# Fitting nanobody side chains to the surface of CheX

A binder that rests on a β-sheet has to cover exposed hydrophobic side chains while satisfying the polar groups around them. This site on the chemotaxis protein CheX, from Gammaproteobacteria, posed that problem: its strands presented isoleucine, valine and leucine beside glycine and serine, with charged residues on the neighbouring loops and helices.

The target sequence was: MNEKFINVFVDGLVNYFQLLQPLDVEIGTPYLVDNQTPVCHDITGIIGISGKHKGVVYFTAPTAFLAQVAKVQGDQDVSTDNLLDLSGEIANTIAGNARSEFGKQFQISVPLVVEGDPTNLRLPTDVRSYAVPMRCQSMNPVLVVCLERSE

The starting binder, a 125-residue nanobody, was: QVQLVESGGGVVQPGRSLRLSCAASGSTSSIFTMGWYRQAPGKQRELVASISVSDGSTNYADSVKGRFTISRDNSKNTMYLQMNSLKPEDTAVYYCYAFVVSVSGRGFPLYEDYWGQGTQVTVSS

Residues are numbered sequentially along each chain, not by an antibody convention. All structures and all gains or losses in binding were computed, and none was checked by experiment. A script chose the substitutions, and each step was compared with the baseline, the best design up to that point.

## Step 1: Ser102 to Gly

Replacing Ser102 in the binder's CDR3 with glycine was predicted to impair binding greatly. The serine had only grazed target Leu112, yet the variant could not be placed reliably on CheX. So small a contact does not explain the loss; glycine may have made the loop too flexible.

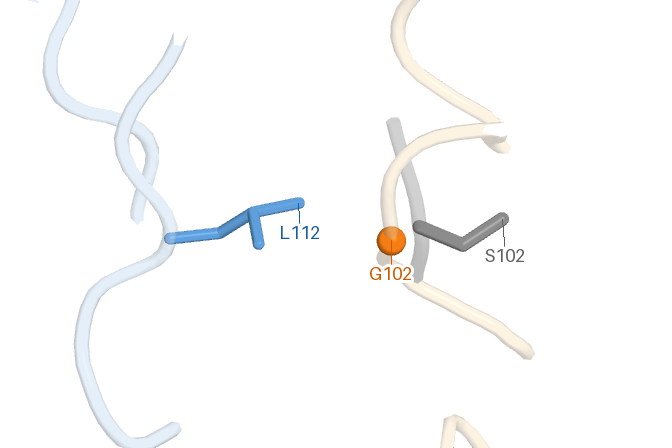
Ser102 to Gly near target Leu112, with the old side chain in gray, the new residue in orange and the target in blue. Each close-up shows one of several predicted models, with close polar atoms joined by dashes; a bond that most other predictions lack is treated as absent in the text.

## Step 2: Val101 to Ser

Serine in place of CDR3 Val101 made a much poorer predicted binder. The valine had rested against Gly48 and Leu112 on the target's strands, whereas the variant had no dependable binding mode. A small hydroxyl side chain was probably a poor cover for this nonpolar surface.

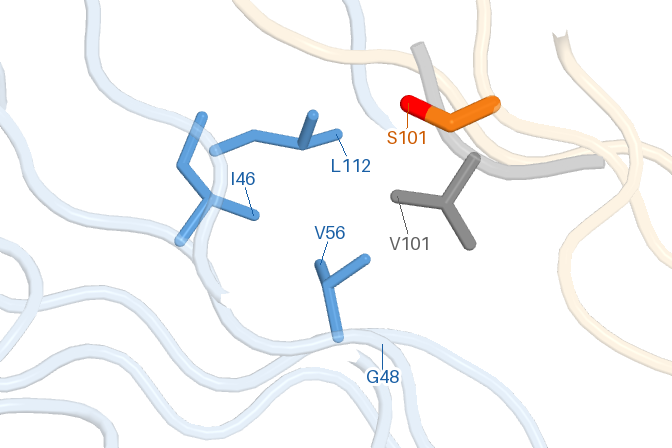
Val101 to Ser, laid onto the earlier design's pose, with target Ile46, Gly48, Val56 and Leu112.

## Step 3: Val101 to Met

With methionine at binder position 101, the modelled interaction became far weaker. No trustworthy complex emerged to replace valine's fit against target Gly48 and Leu112. Methionine is nonpolar but long and flexible, which suggested that shape mattered as well as hydrophobicity.

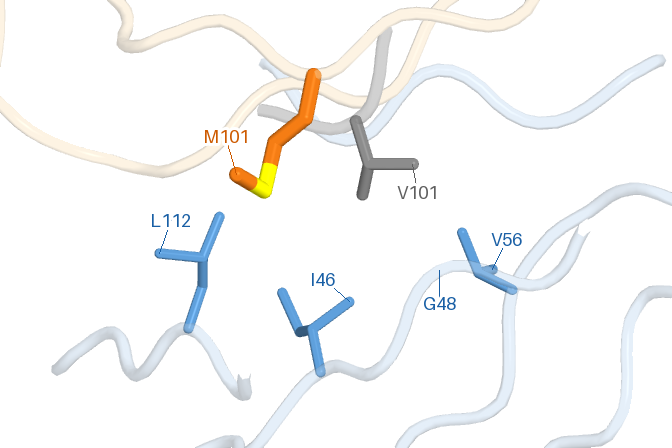
Val101 to Met among target Ile46, Gly48, Val56 and Leu112.

## Step 4: Pro109 to Ala

Changing CDR3 Pro109 to alanine was inferior by the score. The proline had brushed target Arg122, and the alanine made only glancing contacts, including ones with Ile46, Val114 and Leu121. Binder Gly107 lost its backbone hydrogen bond to target Arg122, and binder Leu110 left target Ile46 and Val56. Gains elsewhere, including a salt bridge from binder Asp55 to target Arg99, evidently did not compensate. The loop appeared to have shifted, with a methyl group too small to anchor it.

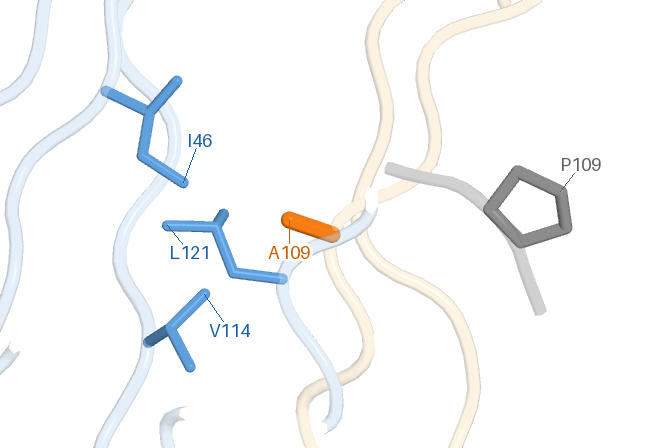
Pro109 to Ala, with the old binder laid onto the new pose, near target Ile46, Val114 and Leu121.

## Step 5: Asn59 to Gly, Phe99 to Trp, Val101 to Pro and Pro109 to Gln

These four binder substitutions together gave a much poorer predicted binder. Asn59 in CDR2 had touched target Gln105, Phe99 in CDR3 had lain against target Lys54 and Gly55, and Val101 and Pro109 had made the contacts already described. The variant's placement was uncertain, and no single change could be blamed.

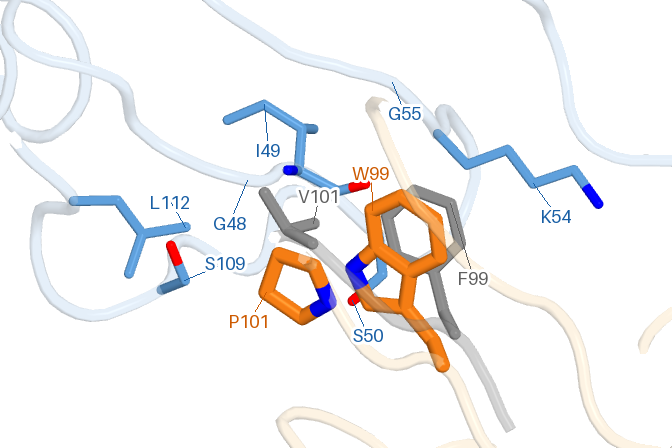
Phe99 to Trp and Val101 to Pro, with target residues including Gly48, Lys54, Gly55 and Leu112.

## Step 6: Val101 to Leu

Leucine at binder position 101 weakened the modelled interaction. It kept valine's contact with target Leu112 but not that with Gly48. Binder Phe32 also lost target Ile108, binder Leu110 lost target Ile46, and the Gly107 backbone bond to target Arg122 disappeared. Leucine branches one carbon farther out than valine and may have sat less snugly against the sheet.

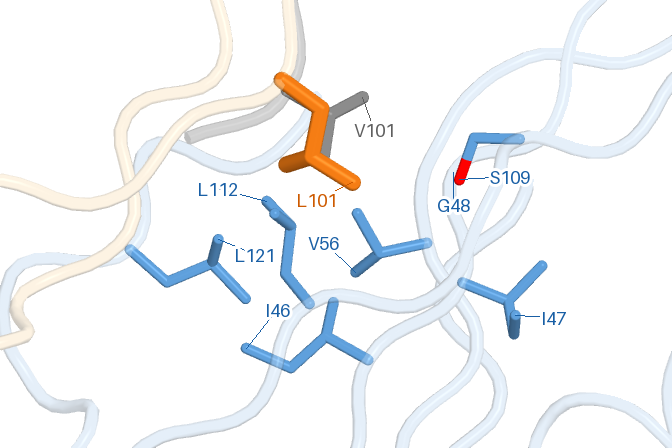
Val101 to Leu, with target residues including Ile46, Gly48, Val56 and Leu112.

## Step 7: Thr33 to Val, Val103 to Thr, Gly107 to Lys and Tyr111 to Phe

This combination was far inferior by the score. In the baseline, CDR1 Thr33 had hydrogen-bonded to target Ser50. In CDR3, Val103 had met target Val114, Gly107 had bonded to target Arg122, and Tyr111 had covered target Gly55, Val56 and Pro124. The variant yielded no reliable complex. Valine lacks threonine's hydroxyl, a plausible cost that this step did not isolate.

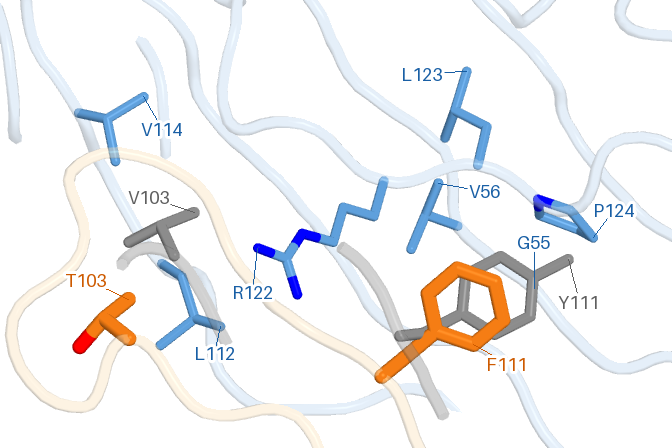
Tyr111 to Phe and Val103 to Thr, with target residues including Val56, Leu112, Val114 and Pro124.

## Step 8: Thr33 to His

Histidine in place of binder Thr33 was predicted to impair binding severely. The threonine had both nestled against target Ser50 and hydrogen-bonded to it, while the variant found no convincing position. Histidine can form hydrogen bonds too, but this spot probably required a small side chain with a hydroxyl close to the backbone.

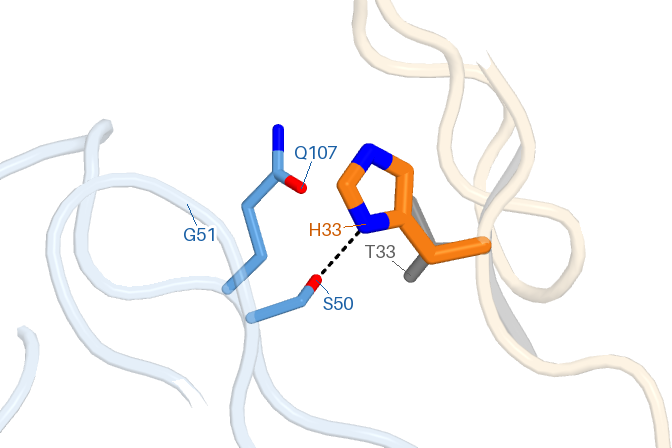
Thr33 to His beside target Ser50, Gly51 and Gln107.

## Step 9: Pro109 to Leu

Leucine at binder position 109 made the modelled interaction much stronger, and this design became the baseline. Where proline had only skimmed target Arg122, leucine settled against Ile46 and formed a backbone-to-backbone hydrogen bond with Asn120. Elsewhere, binder Tyr97 gained a hydrogen bond to target Lys54, and binder Leu47 and Asn59 reached target Ser150 and Gly51, respectively.

As with alanine, the Gly107 bond to target Arg122 and the Leu110 contacts with target Ile46 and Val56 were lost. Both substitutions also supplied the backbone NH that proline lacks. The likely difference was leucine's larger hydrophobic side chain, which could take over at Ile46 and secure the loop.

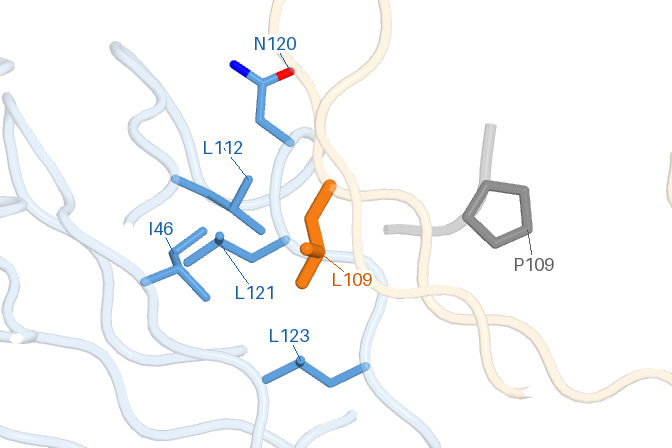
Pro109 to Leu, with the old binder laid onto the new pose, near target Ile46, Leu112, Asn120 and Leu121.

## Step 10: Val101 to Phe

Phenylalanine at binder position 101 gave a far poorer predicted binder. In the new baseline, valine had touched target Gly48 and Val56; the ring kept both and added Ile46, Ile47, Ser109 and Leu112. Binder Phe99 gained target Ser50, but binder Phe32 lost target Ile108, and the recent Leu47 and Asn59 contacts vanished. The ring may have wedged the partners out of alignment. Like the earlier replacements, it suggested a space suited to valine's compact shape.

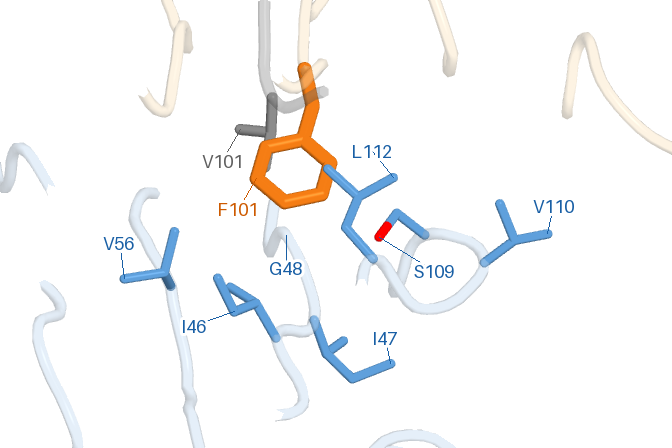
Val101 to Phe, with target residues including Ile46, Gly48, Val56, Ser109 and Leu112.

## Step 11: Phe32 to Asn, Tyr97 to Glu, Phe99 to Gln and Phe108 to Ile

Replacing these four aromatic binder residues was predicted to impair binding heavily. CDR1 Phe32 had spread across target Gly48, Ile49, Ser50, Ile108 and Ser109. In CDR3, Tyr97 and Phe99 had engaged target Lys54, and Phe108 had leaned on target Asn120 and Arg122. The variant could not be positioned with confidence. Losing so much flat contact surface was a likely cause, though the individual effects were inseparable.

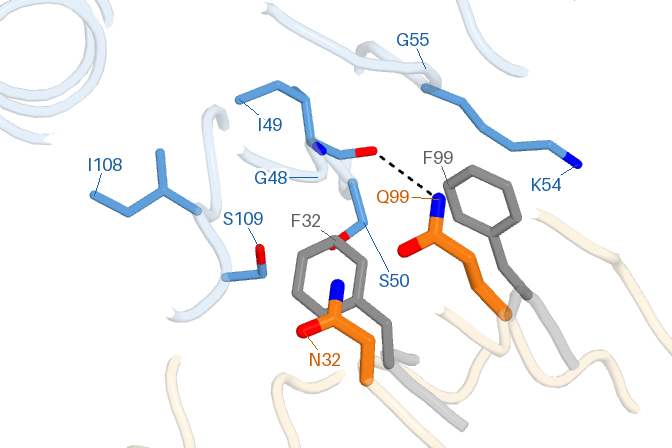
Phe32 to Asn and Phe99 to Gln, with target residues including Gly48, Ser50, Lys54 and Ile108.

## Step 12: Leu110 to Glu

The modelled interaction weakened sharply when CDR3 Leu110 became glutamate. Neither residue touched the target consistently, so direct contacts did not explain the result. Binder Val101 lost target Gly48 and binder Leu47 lost target Ser150, hinting that the leucine had supported the loop's shape.

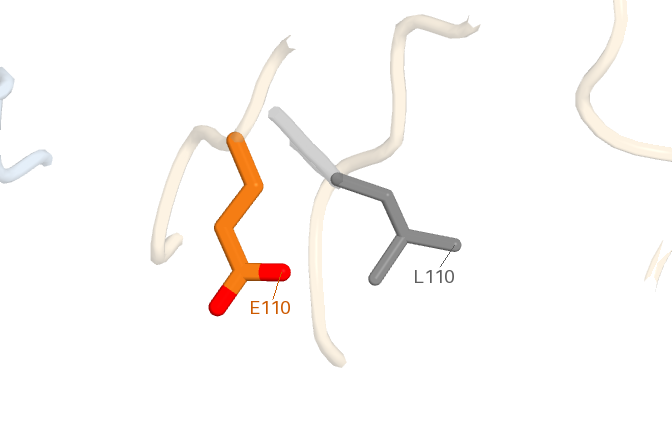
Leu110 to Glu, with no target residue close enough to be drawn.

## Step 13: Gly107 to Lys

Lysine in place of CDR3 Gly107 was predicted to improve binding and was carried forward. Like the glycine, it only brushed target Val114 and Asn120. Its neighbour Arg106, however, gained a salt bridge to target Asp81 and a backbone-to-backbone hydrogen bond with target Glu115, while binder Phe108 lost target Arg122. The benefit therefore seemed indirect, perhaps because a less flexible backbone positioned the arginine. The same substitution had been part of step 7, with other changes and an earlier baseline.

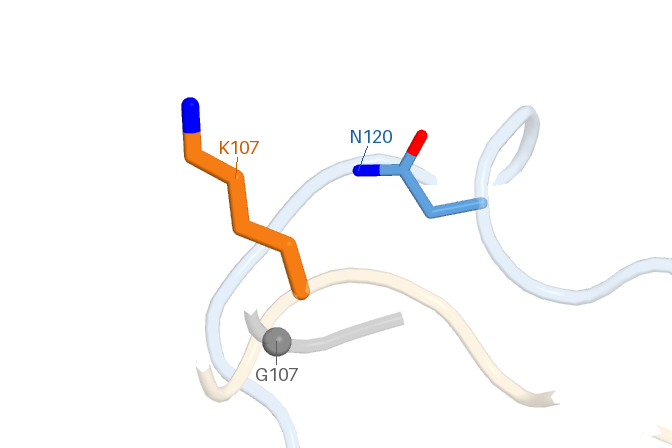
Gly107 to Lys beside target Asn120.

## Step 14: Ser50 to Thr, Thr58 to Ile, Val103 to Thr and Tyr111 to Leu

Together these binder substitutions were superior by the score, and all four entered the baseline. In CDR2, Thr50 kept serine's hydrogen bond to target Gln107 and added a backbone one, while Ile58 remained as peripheral as the threonine it replaced. In CDR3, Thr103 preserved valine's contacts with target Leu112 and Val114, consistent with their similar shapes. Leu111 retained target Val56 and Pro124 but gave up Gly55.

Elsewhere, binder Val101 exchanged target Val56 for Leu112, and binder Ser57 lost a hydrogen bond to target Gln107. The added bond at Thr50 may have helped, but no substitution could be credited alone.

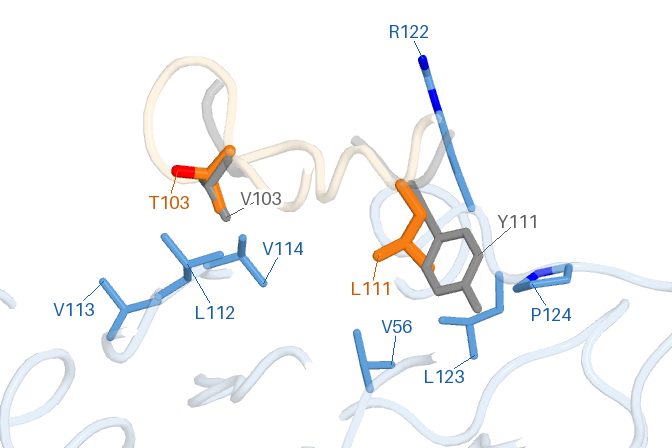
Tyr111 to Leu and Val103 to Thr, with target residues including Val56, Leu112, Val114 and Pro124.

## Step 15: Phe32 to Ile, Asn59 to Asp, Tyr97 to Asn and Arg106 to Lys

This set produced a much poorer predicted binder. Binder Ile32 kept only target Gly48 and Ser109 from phenylalanine's broad footprint, and Asp59 held target Gln105 but lost Gly51. Binder Asn97 still bonded to target Lys54, and Lys106 preserved the links to target Asp81 and Glu115 while trading Leu84 for Val113. Binder Thr50 lost its backbone bond to target Gln107, although binder Tyr37 and Ser57 gained hydrogen bonds to target Lys54 and Arg99, respectively. Reduced coverage at position 32 was a plausible cause, but was not tested alone.

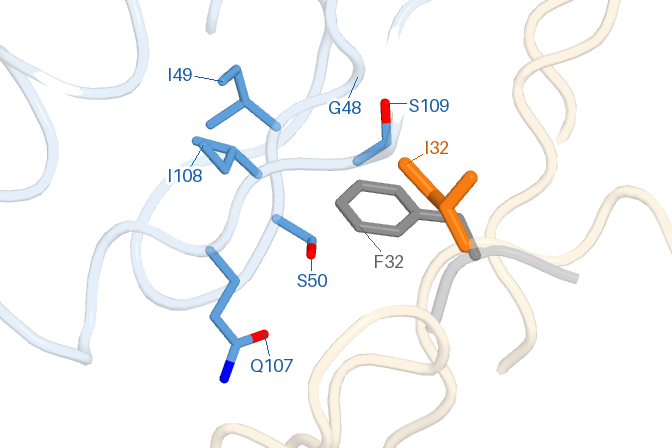
Phe32 to Ile against target Gly48, Ile49, Ser50, Gln107, Ile108 and Ser109.

## The final design

The best design was that of step 14, a far better predicted binder than the start, with a confidently modelled interface. It carried Ser50 to Thr, Thr58 to Ile, Val103 to Thr, Gly107 to Lys, Pro109 to Leu and Tyr111 to Leu.

Its sequence was: QVQLVESGGGVVQPGRSLRLSCAASGSTSSIFTMGWYRQAPGKQRELVATISVSDGSINYADSVKGRFTISRDNSKNTMYLQMNSLKPEDTAVYYCYAFVVSTSGRKFLLLEDYWGQGTQVTVSS

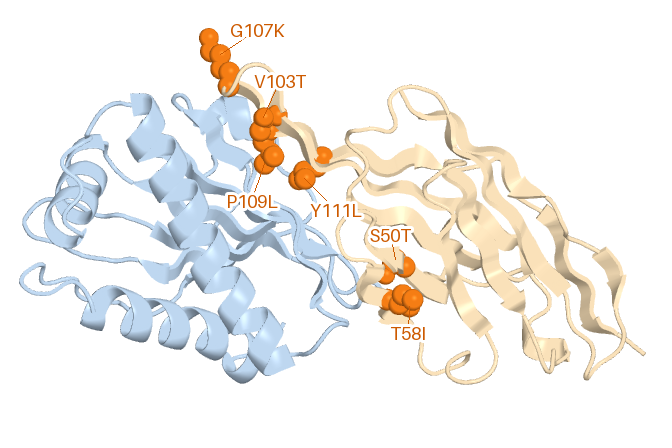
The final complex, with the target in pale blue, the binder in pale orange and side chains that differ from the start as orange spheres.

## What CheX asks of a binder

The predictions favored hydrophobic side chains matched in size to each part of the sheet. Binder position 101 suited compact valine over target Gly48 and Leu112, and position 109 suited leucine against target Ile46 and Leu121, with its backbone bonded to Asn120. Position 32 appeared to need a broad aromatic ring across target Gly48 to Ser50 and Gln107 to Ser109. Threonine was accommodated at binder position 103, and leucine at 111.

Around this core, the favored design placed small hydroxyl residues at binder positions 33 and 50, facing target Ser50 and Gln107. Binder Tyr97, Phe99 and Asp113 engaged target Lys54, while binder Asp55 and Arg106 formed salt bridges with target Arg99 and Asp81, respectively. Lysine was preferred to glycine at binder position 107.

The predictions argued against enlarging Val101 or making it polar, putting bulk at 33, using alanine at 109 or removing several aromatic rings at once. They also disfavored glycine at 102 and glutamate at 110, positions that scarcely met the target but probably helped CDR3 hold its shape.